The target is an MGMT family protein from Brooklawnia cerclae.

Target sequence: MLTMDDLVSRVRTAVSAIPTGTIATYGDVAELVGCHARQVGRIMAAEGADLPWWRVTNVRGELPAHLLPAARARWDDEGIPFVPDAPGARIASCRADPSAWVARLPREFPTGG

Starting antibody Fv, numbered sequentially along each chain: VH: EVKLLESGPGLVQPSQTLSLTCTVSGFSLTDYGVSWVRQPPGKGLEWIAAIDHDGDKYYNSALKSRLSINRDTSKSQVFLKMNSLQTEDTAIYFCTRLSRLKQLGYWGPGTMVTVSS VL: DIQMTQSPPSLSASLGDKVTITCQASQDIELYLAWYQQKPGKAPRQLIRYAFLLNLGTPSRFSGSGSGRDFSFSISNVASEDIASYYCLQSKKLFTFGAGTKLEIK

Structure prediction before any mutation:
């Protein structure tokens, strides 16, 4: 069973490991970490400001509207494709490859503090 | 809670078409796919077909000419058909959830299909 | 198509032993390999994904390693509840199971 601190630590580790120029969904992170997509969303909202949050979207590649100006700048910097007026990135073109992503993880998820 | 449940005819005759249904709950077929895996009595596991969250279809190359997979997302059902059944197709048939990360992590209990004259 | 060669086909162990099962892929599958446990009359249970990541609920005595073409799965401190068949699965290109390994306790 994961404590909340362990879960936060796992999510932070998984999100930080998303390869530059790629996007994972909240569900992708949840599956990797062993939790529910809603838990990932809550953790990102509460503690995700120092993470590459623009690399974590819903299944359609979308982020909340208030984040889109900053996200588009980050997407442009990383070569993540998006349509300027669209609410999200073109996730089908840049979905994180699971093998490349997992290869960047430590052999064990860290425990929380 | 994620659940998958297979249903099918149990006993079928050679040359007939097998029709199997996987009914799912606890997730949407637009978020996750379904894969079919079979196991002949006393033998190992064999992957046979999948339909992903986008509705794209994948088949085991050795069986492809006899297989058809479809879904009805509004009914939370996935359907597998296999033509030209032979006794070698006797197996337990499992459906399993296919994640976007290509994981088969949730499984139904399986349904036995016996192909016999 | 990718072939998976799993060894050994059967294993006999004493309680408390460490056992190791291997899978070799016919081509590079990176980390796209999972390990499954199947007890008689039951559906398979995924224990390990991406060669080394333990699923939640998988006891820490289970471990996996390898990448590319050569993979190992180990059970340390084998318990009676570990009597099962074990399968690897590659998911780099479609899906291919290994032939399986039947574990028995002496």
């Amino acid at each position: 069973m994961l404590t909340m601190d362990d879960l936060v630590s796992r999510v932070r580790t998984a999100v930080s490991a998303i390869p530059t120029g790629t996007i994972a969904t909240y569900g992708d992170v949840a599956e990797l970490v062993g939790c529910h997509a809603r838990q990932v969303g809550r953790i990102m909202a509460a503690e995700g400001a120092d993470l590459p949050w623009w690399r974590v979207t819903n299944v359609r590649g979308e982020l909340p509207a208030h984040l889109l100006p900053a996200a588009r700048a980050r997407w442009d910097d990383e070569g993540i494709p998006f349509v300027p007026d669209a609410p999200g990135a073109r996730i089908a073109s840049c979905r994180a490859d699971p093998s490349a992503w997992v290869a960047r993880l430590p052999r064990e998820f860290p425990t929380g503090g | 809670e994620v659940k998958l449940l297979e249903s099918g005819p149990g006993l079928v005759q050679p040359s007939q078409t097998l029709s199997l249904t996987c009914t799912v709950s606890g997730f949407s077929l637009t978020d996750y796919g379904v894969s079919w895996v079979r196991q002949p009595p006393g033998k190992g596991l064999e992957w046979i077909a999948a339909i992903d969250h986008d509705g794209d279809k994948y088949y085991n190359s050795a069986l492809k000419s006899r297989l058809s997979i479809n879904r009805d997302t509004s009914k939370s059902q996935v359907f597998l058909k296999m033509n030209s059944l032979q006794t070698e197709d006797t197996a337990i048939y499992f459906c399993t959830r296919l994640s976007r990360l290509k994981q088969l992590g949730y499984w139904g209990p399986g349904t036995m299909v016996t192909v016999s004259s | 198509d990718i072939q998976m060669t799993q060894s050994p086909p059967s294993l006999s162990a004493s309680l408390g032993d460490k056992v190791t099962i291997t899978c070799q892929a016919s081509q590079d599958i990176e980390l796209y390999l999972a390990w499954y446990q199947q007890k008689p009359g039951k559906a398979p249970r995924q224990l390990i994904r991406y060669a080394f990541l333990l699923n939640l609920g998988t006891p820490s005595r289970f471990s996996g390693s390898g990448s590319g073409r050569d993979f190992s799965f180990s059970i340390s401190n084998v318990a009676s509840e570990d009597i099962a068949s074990y399968y690897c699965l590659q998911s780099k290109k479609l899906f291919t199971f290994g032939a399986g390994t039947k574990l028995e306790i002496k």

All structures and binding effects described here are computed predictions, not measurements.

## Round 1

Problem: Would changing VL Glu30 and Leu31 both to Phe give poorer binding than the parent sequence, meaning the best design so far?

Solution: Yes, far poorer in the prediction, so the parent stays. Glu30 and the Leu31 backbone hydrogen-bond to target Ser99, while Leu31 rests against target Val102 and Ala103. The variant has no reliable pose, and neither change can be blamed alone.

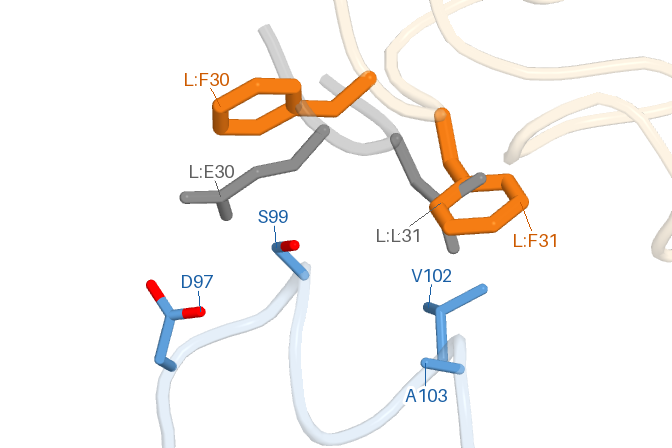
VL Glu30 and Leu31 to Phe near target Asp97, Ser99, Val102 and Ala103, with old side chains gray, new ones orange and target residues blue. Each close-up shows one of several predicted models, with close polar atoms joined by dashes; the text counts only contacts that most of the models share.

## Round 2

Problem: If the binder carried VH Gln103 to Ala, would binding get stronger?

Solution: No, predicted binding weakens sharply, and the change is dropped. Gln103 lies against target Glu31. Alanine, which yields no dependable pose, may be too small and nonpolar to engage that acid.

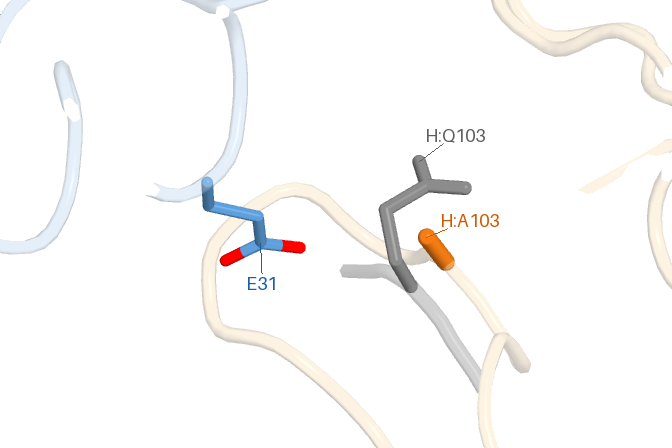
VH Gln103 to Ala beside target Glu31.

## Round 3

Problem: Is VH Arg100 to Glu with VL Tyr50 to Val expected to enhance or reduce affinity?

Solution: It is expected to reduce it greatly, so neither change stays. Arg100 contacts target Val59 and the like-charged Arg95; Tyr50 covers target Leu32, Pro98 and Val102. Losing the ring may outweigh any relief of repulsion, but the changes are coupled and the resulting pose is uncertain.

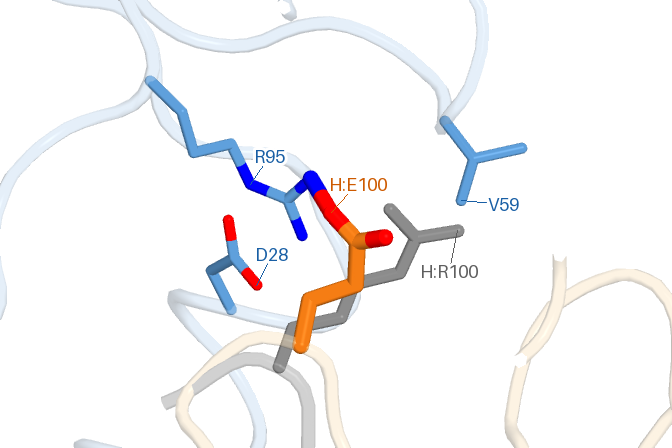
VH Arg100 to Glu near target Asp28, Val59 and Arg95.

## Round 4

Problem: Would the VL Tyr32 to Phe variant bind less well than the parent sequence?

Solution: Yes, it is predicted to bind far less well, and tyrosine stays. Tyr32 hydrogen-bonds to target Asp97 and leans on target Pro98 and Ser99. Phenylalanine lacks only the hydroxyl yet gives no trustworthy pose, suggesting that this bond matters.

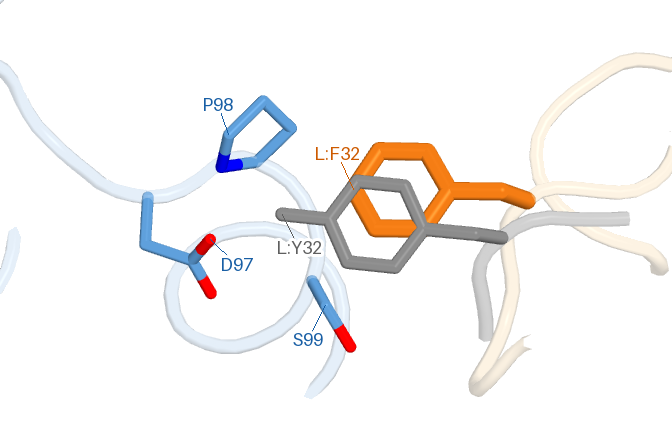
VL Tyr32 to Phe beside target Asp97, Pro98 and Ser99.

## Round 5

Problem: If the binder carried VH Ser99 to Tyr, would binding strengthen?

Solution: No, computed binding weakens, so serine stays. It hydrogen-bonds to target Glu31. Tyrosine may hold its hydroxyl too far out to substitute, though the variant's placement is too uncertain to tell.

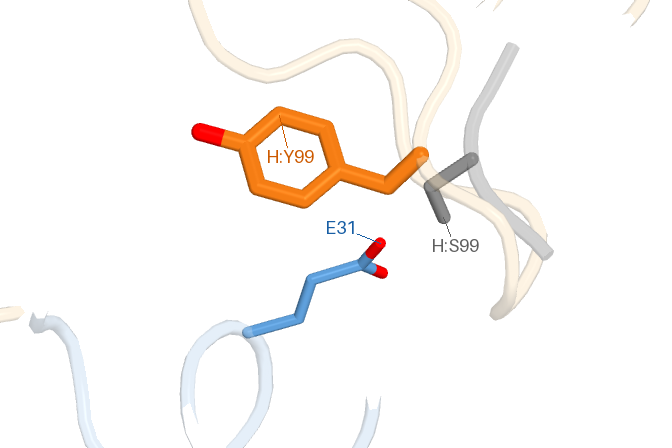
VH Ser99 to Tyr beside target Glu31.

## Round 6

Problem: Is VL Phe52 to Asn expected to be affinity-enhancing or affinity-reducing?

Solution: It is expected to be strongly reducing and is discarded. Phe52, in CDR-L2, sits against target Val102 and Arg107. The variant lacks a convincing pose, perhaps because a small amide cannot replace that broad nonpolar face.

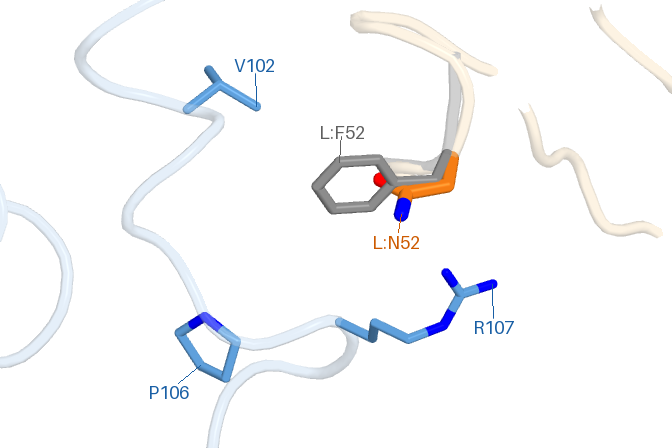
VL Phe52 to Asn, overlaid on the parent's pose, near target Val102, Pro106 and Arg107.

## Round 7

Problem: Would the VL Leu31 to Ser variant bind less well than the parent sequence?

Solution: Yes, modelled binding is far weaker, so leucine remains. No reliable pose emerges. Serine could in principle keep the backbone bond to target Ser99, which points to leucine's packing against target Val102 and Ala103 as the likely loss.

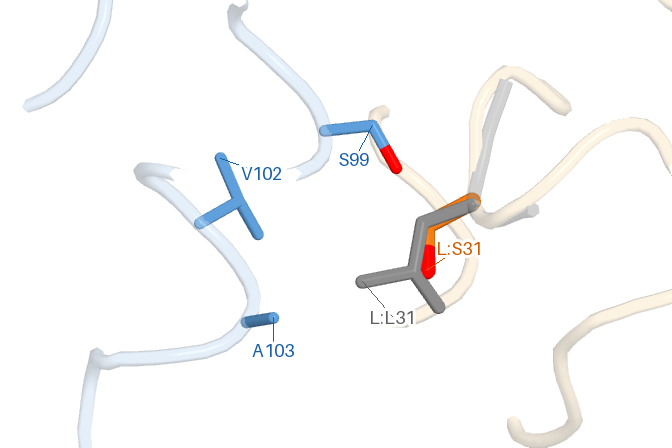
VL Leu31 to Ser, overlaid on the parent's pose, near target Ser99, Val102 and Ala103.

## Round 8

Problem: If the binder carried VL Tyr32 to Met and Tyr50 to Glu, would it bind more strongly?

Solution: No, predicted binding falls steeply, and both are dropped. The tyrosines both contact target Pro98, and without them the complex is poorly defined. Methionine probably cannot replace the bond to target Asp97, and glutamate may suit nonpolar target Leu32 and Val102 badly.

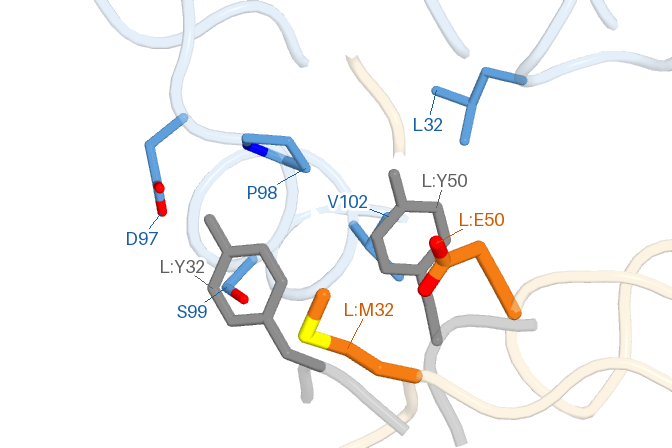
VL Tyr32 to Met and Tyr50 to Glu near target Leu32, Asp97, Pro98 and Val102.

## Round 9

Problem: Is VH Gln103 to Ser expected to raise or lower affinity?

Solution: It is expected to lower it, so the parent stands. Serine only grazes target Glu31, where glutamine packs, perhaps for lack of reach. Elsewhere, VL Leu31 loses its backbone bond to target Ser99.

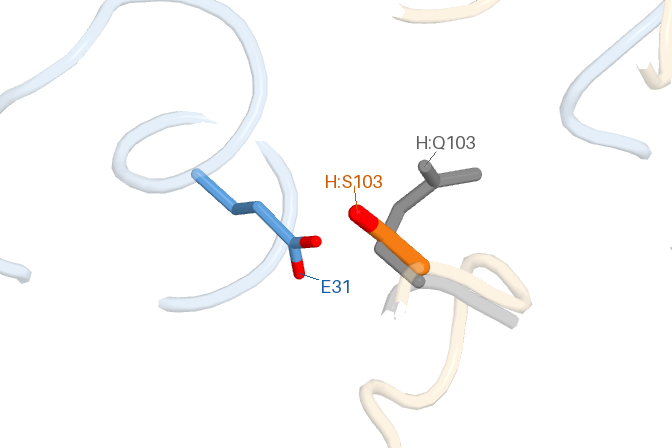
VH Gln103 to Ser beside target Glu31.

## Round 10

Problem: Would the VH Leu101 to Trp variant bind less well than the parent sequence?

Solution: No, it is predicted to bind about as well, and it is not adopted. Leucine contacts target Asp28, Glu31 and Pro98. Tryptophan keeps these, hydrogen-bonds to Asp28 and reaches target Leu32 and Trp101. However, VL Tyr50 loses touch with target Leu32, which may cancel the gain.

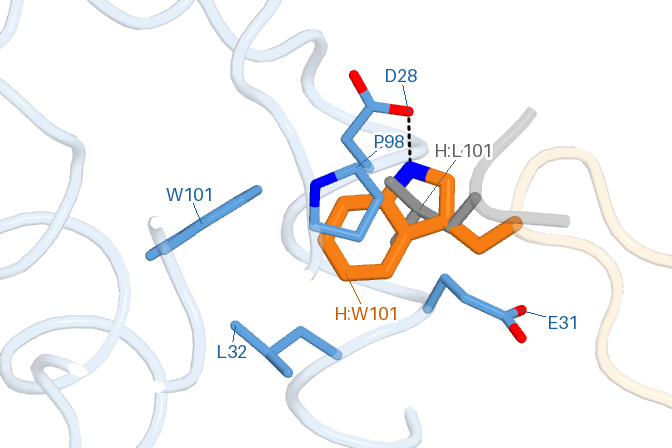
VH Leu101 to Trp among target Asp28, Glu31, Leu32, Pro98 and Trp101.

## Round 11

Problem: If the binder carried VL Leu56 to Val, would binding get stronger?

Solution: Yes, computed binding strengthens, and Val56 enters the parent sequence. Leucine at this CDR-L2 position rests on target Leu2, whereas the shorter valine just brushes target Met1, Leu2, Arg10, Val33 and Gly34. These faint contacts do not explain the gain.

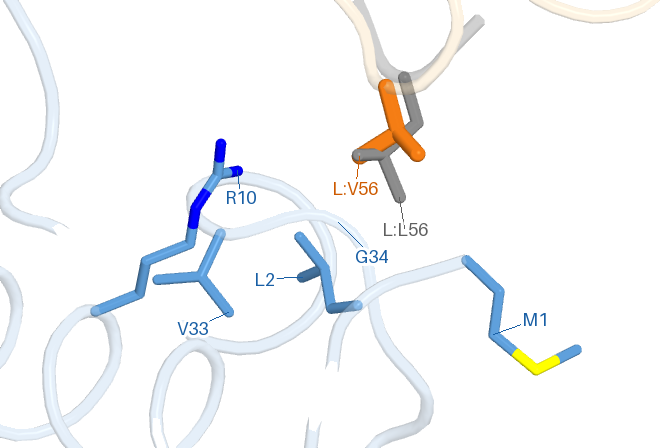
VL Leu56 to Val near target Met1, Leu2, Arg10, Val33 and Gly34.

## Round 12

Problem: Is VH Arg100 to Tyr expected to be affinity-enhancing or affinity-reducing?

Solution: It is expected to be strongly enhancing and is carried forward. Arginine puts a positive charge near target Arg95. Tyrosine instead hydrogen-bonds to the backbone of target Arg95 and Ala96 and lies against Arg95 and Pro98, plausibly replacing repulsion with a close fit. VH Leu101 also gains contact with target Trp101, although VL Leu31 loses its backbone bond to target Ser99.

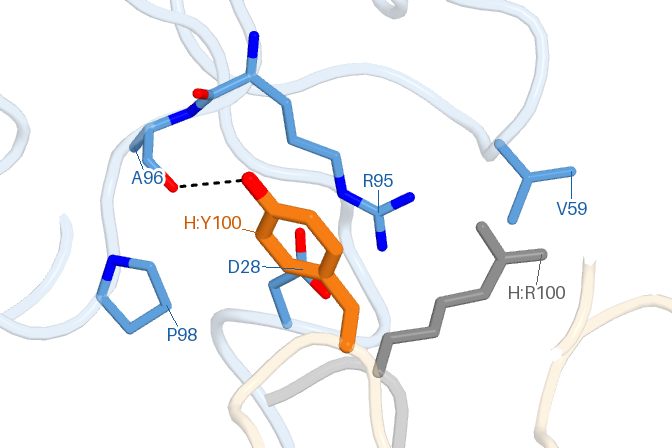
VH Arg100 to Tyr near target Val59, Arg95, Ala96 and Pro98.

## Round 13

Problem: Would the VL Tyr32 to Phe variant of this updated parent sequence bind less well?

Solution: Yes, predicted binding is weaker, so Tyr32 stays. Phenylalanine still contacts target Pro98 and Ser99, but the hydrogen bonds to target Asp97 and the Ser99 backbone disappear. Neighbouring VL Glu30 and Leu31 lose some packing, while VL Arg49 gains a bond to the target Glu31 backbone. As in round 4, the hydroxyl appears important.

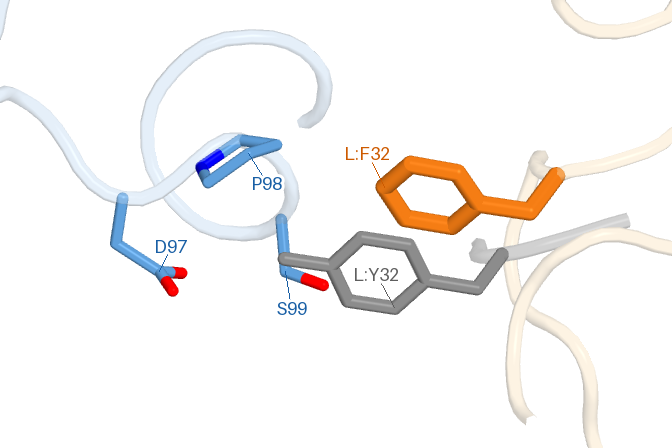
VL Tyr32 to Phe beside target Asp97, Pro98 and Ser99.

## Round 14

Problem: If the binder carried VL Tyr50 to Asn and Phe52 to Glu, would binding strengthen?

Solution: No, modelled binding weakens greatly, and neither is kept. Together the rings cover target Leu32, Pro98, Val102 and Arg107. The variant cannot be placed with confidence, suggesting that smaller polar groups serve this largely nonpolar patch poorly.

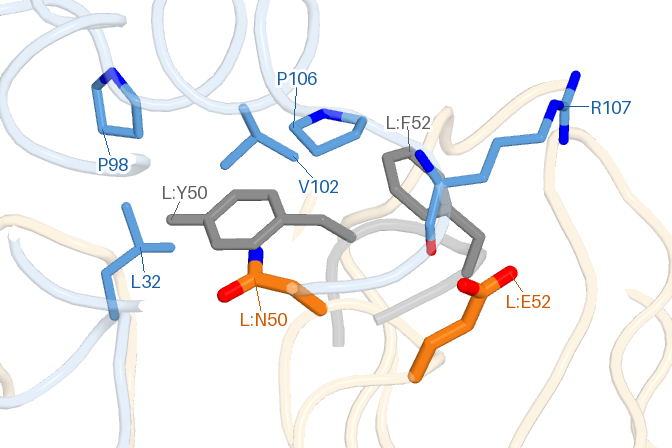
VL Tyr50 to Asn and Phe52 to Glu near target Leu32, Pro98, Val102 and Arg107.

## Round 15

Problem: Is VH Leu101 to Met with VH Gln103 to Thr expected to enhance or reduce affinity?

Solution: It is expected to enhance it, and both changes are kept. Flexible methionine retains leucine's contacts and adds target Leu32. Threonine hydrogen-bonds to target Glu31, which glutamine by now only skims, and VL Leu31 regains its backbone bond to target Ser99. Either change, or both, could account for the gain.

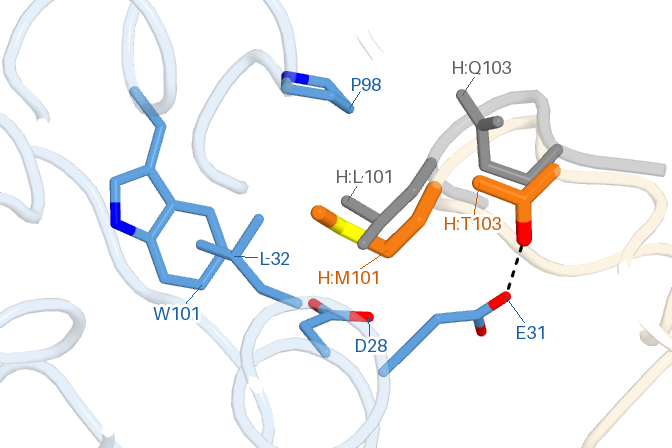
VH Leu101 to Met and Gln103 to Thr among target Asp28, Glu31, Leu32, Pro98 and Trp101.

## What the target wants

The best design combines VL Val56 with VH Tyr100, Met101 and Thr103. It has a confidently modelled interface and is predicted to bind far better than the starting Fv.

Final sequence: VH: EVKLLESGPGLVQPSQTLSLTCTVSGFSLTDYGVSWVRQPPGKGLEWIAAIDHDGDKYYNSALKSRLSINRDTSKSQVFLKMNSLQTEDTAIYFCTRLSYMKTLGYWGPGTMVTVSS VL: DIQMTQSPPSLSASLGDKVTITCQASQDIELYLAWYQQKPGKAPRQLIRYAFLLNVGTPSRFSGSGSGRDFSFSISNVASEDIASYYCLQSKKLFTFGAGTKLEIK

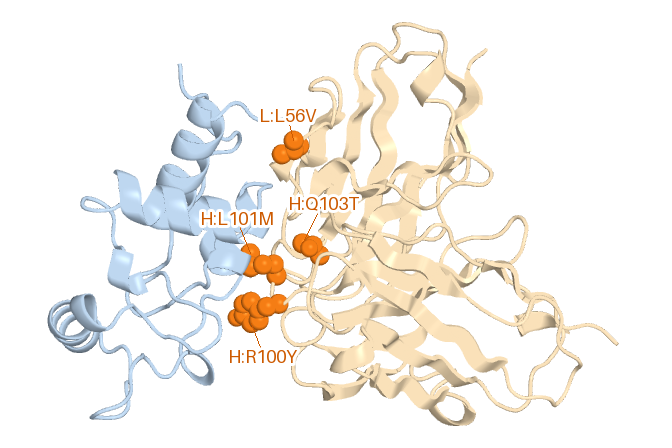
The whole final complex, with the target pale blue, the binder pale orange and side chains that differ from the start as orange spheres.

In CDR-H3, the predictions favor tyrosine over arginine at VH 100, where it can meet target Arg95 without repulsion and bond to the nearby backbone. VH 101 accepts a sizeable hydrophobic residue, though tryptophan brings no clear advantage. Small hydroxyl side chains face target Glu31: serine at VH 99 and threonine at VH 103, the latter tested only alongside VH Met101.

In VL, the predictions favor keeping Leu31, Tyr50 and Phe52 over the nonpolar surface around target Val102, and Tyr32 with its hydroxyl toward target Asp97. The case for Tyr50 rests on its contacts and on paired changes. Valine is preferred to leucine at VL 56, for unclear reasons.

The predictions argue against replacing those VL packing residues with smaller polar or charged ones, removing the VL Tyr32 hydroxyl, enlarging VH Ser99 to tyrosine, or trimming VH 103 to alanine or serine.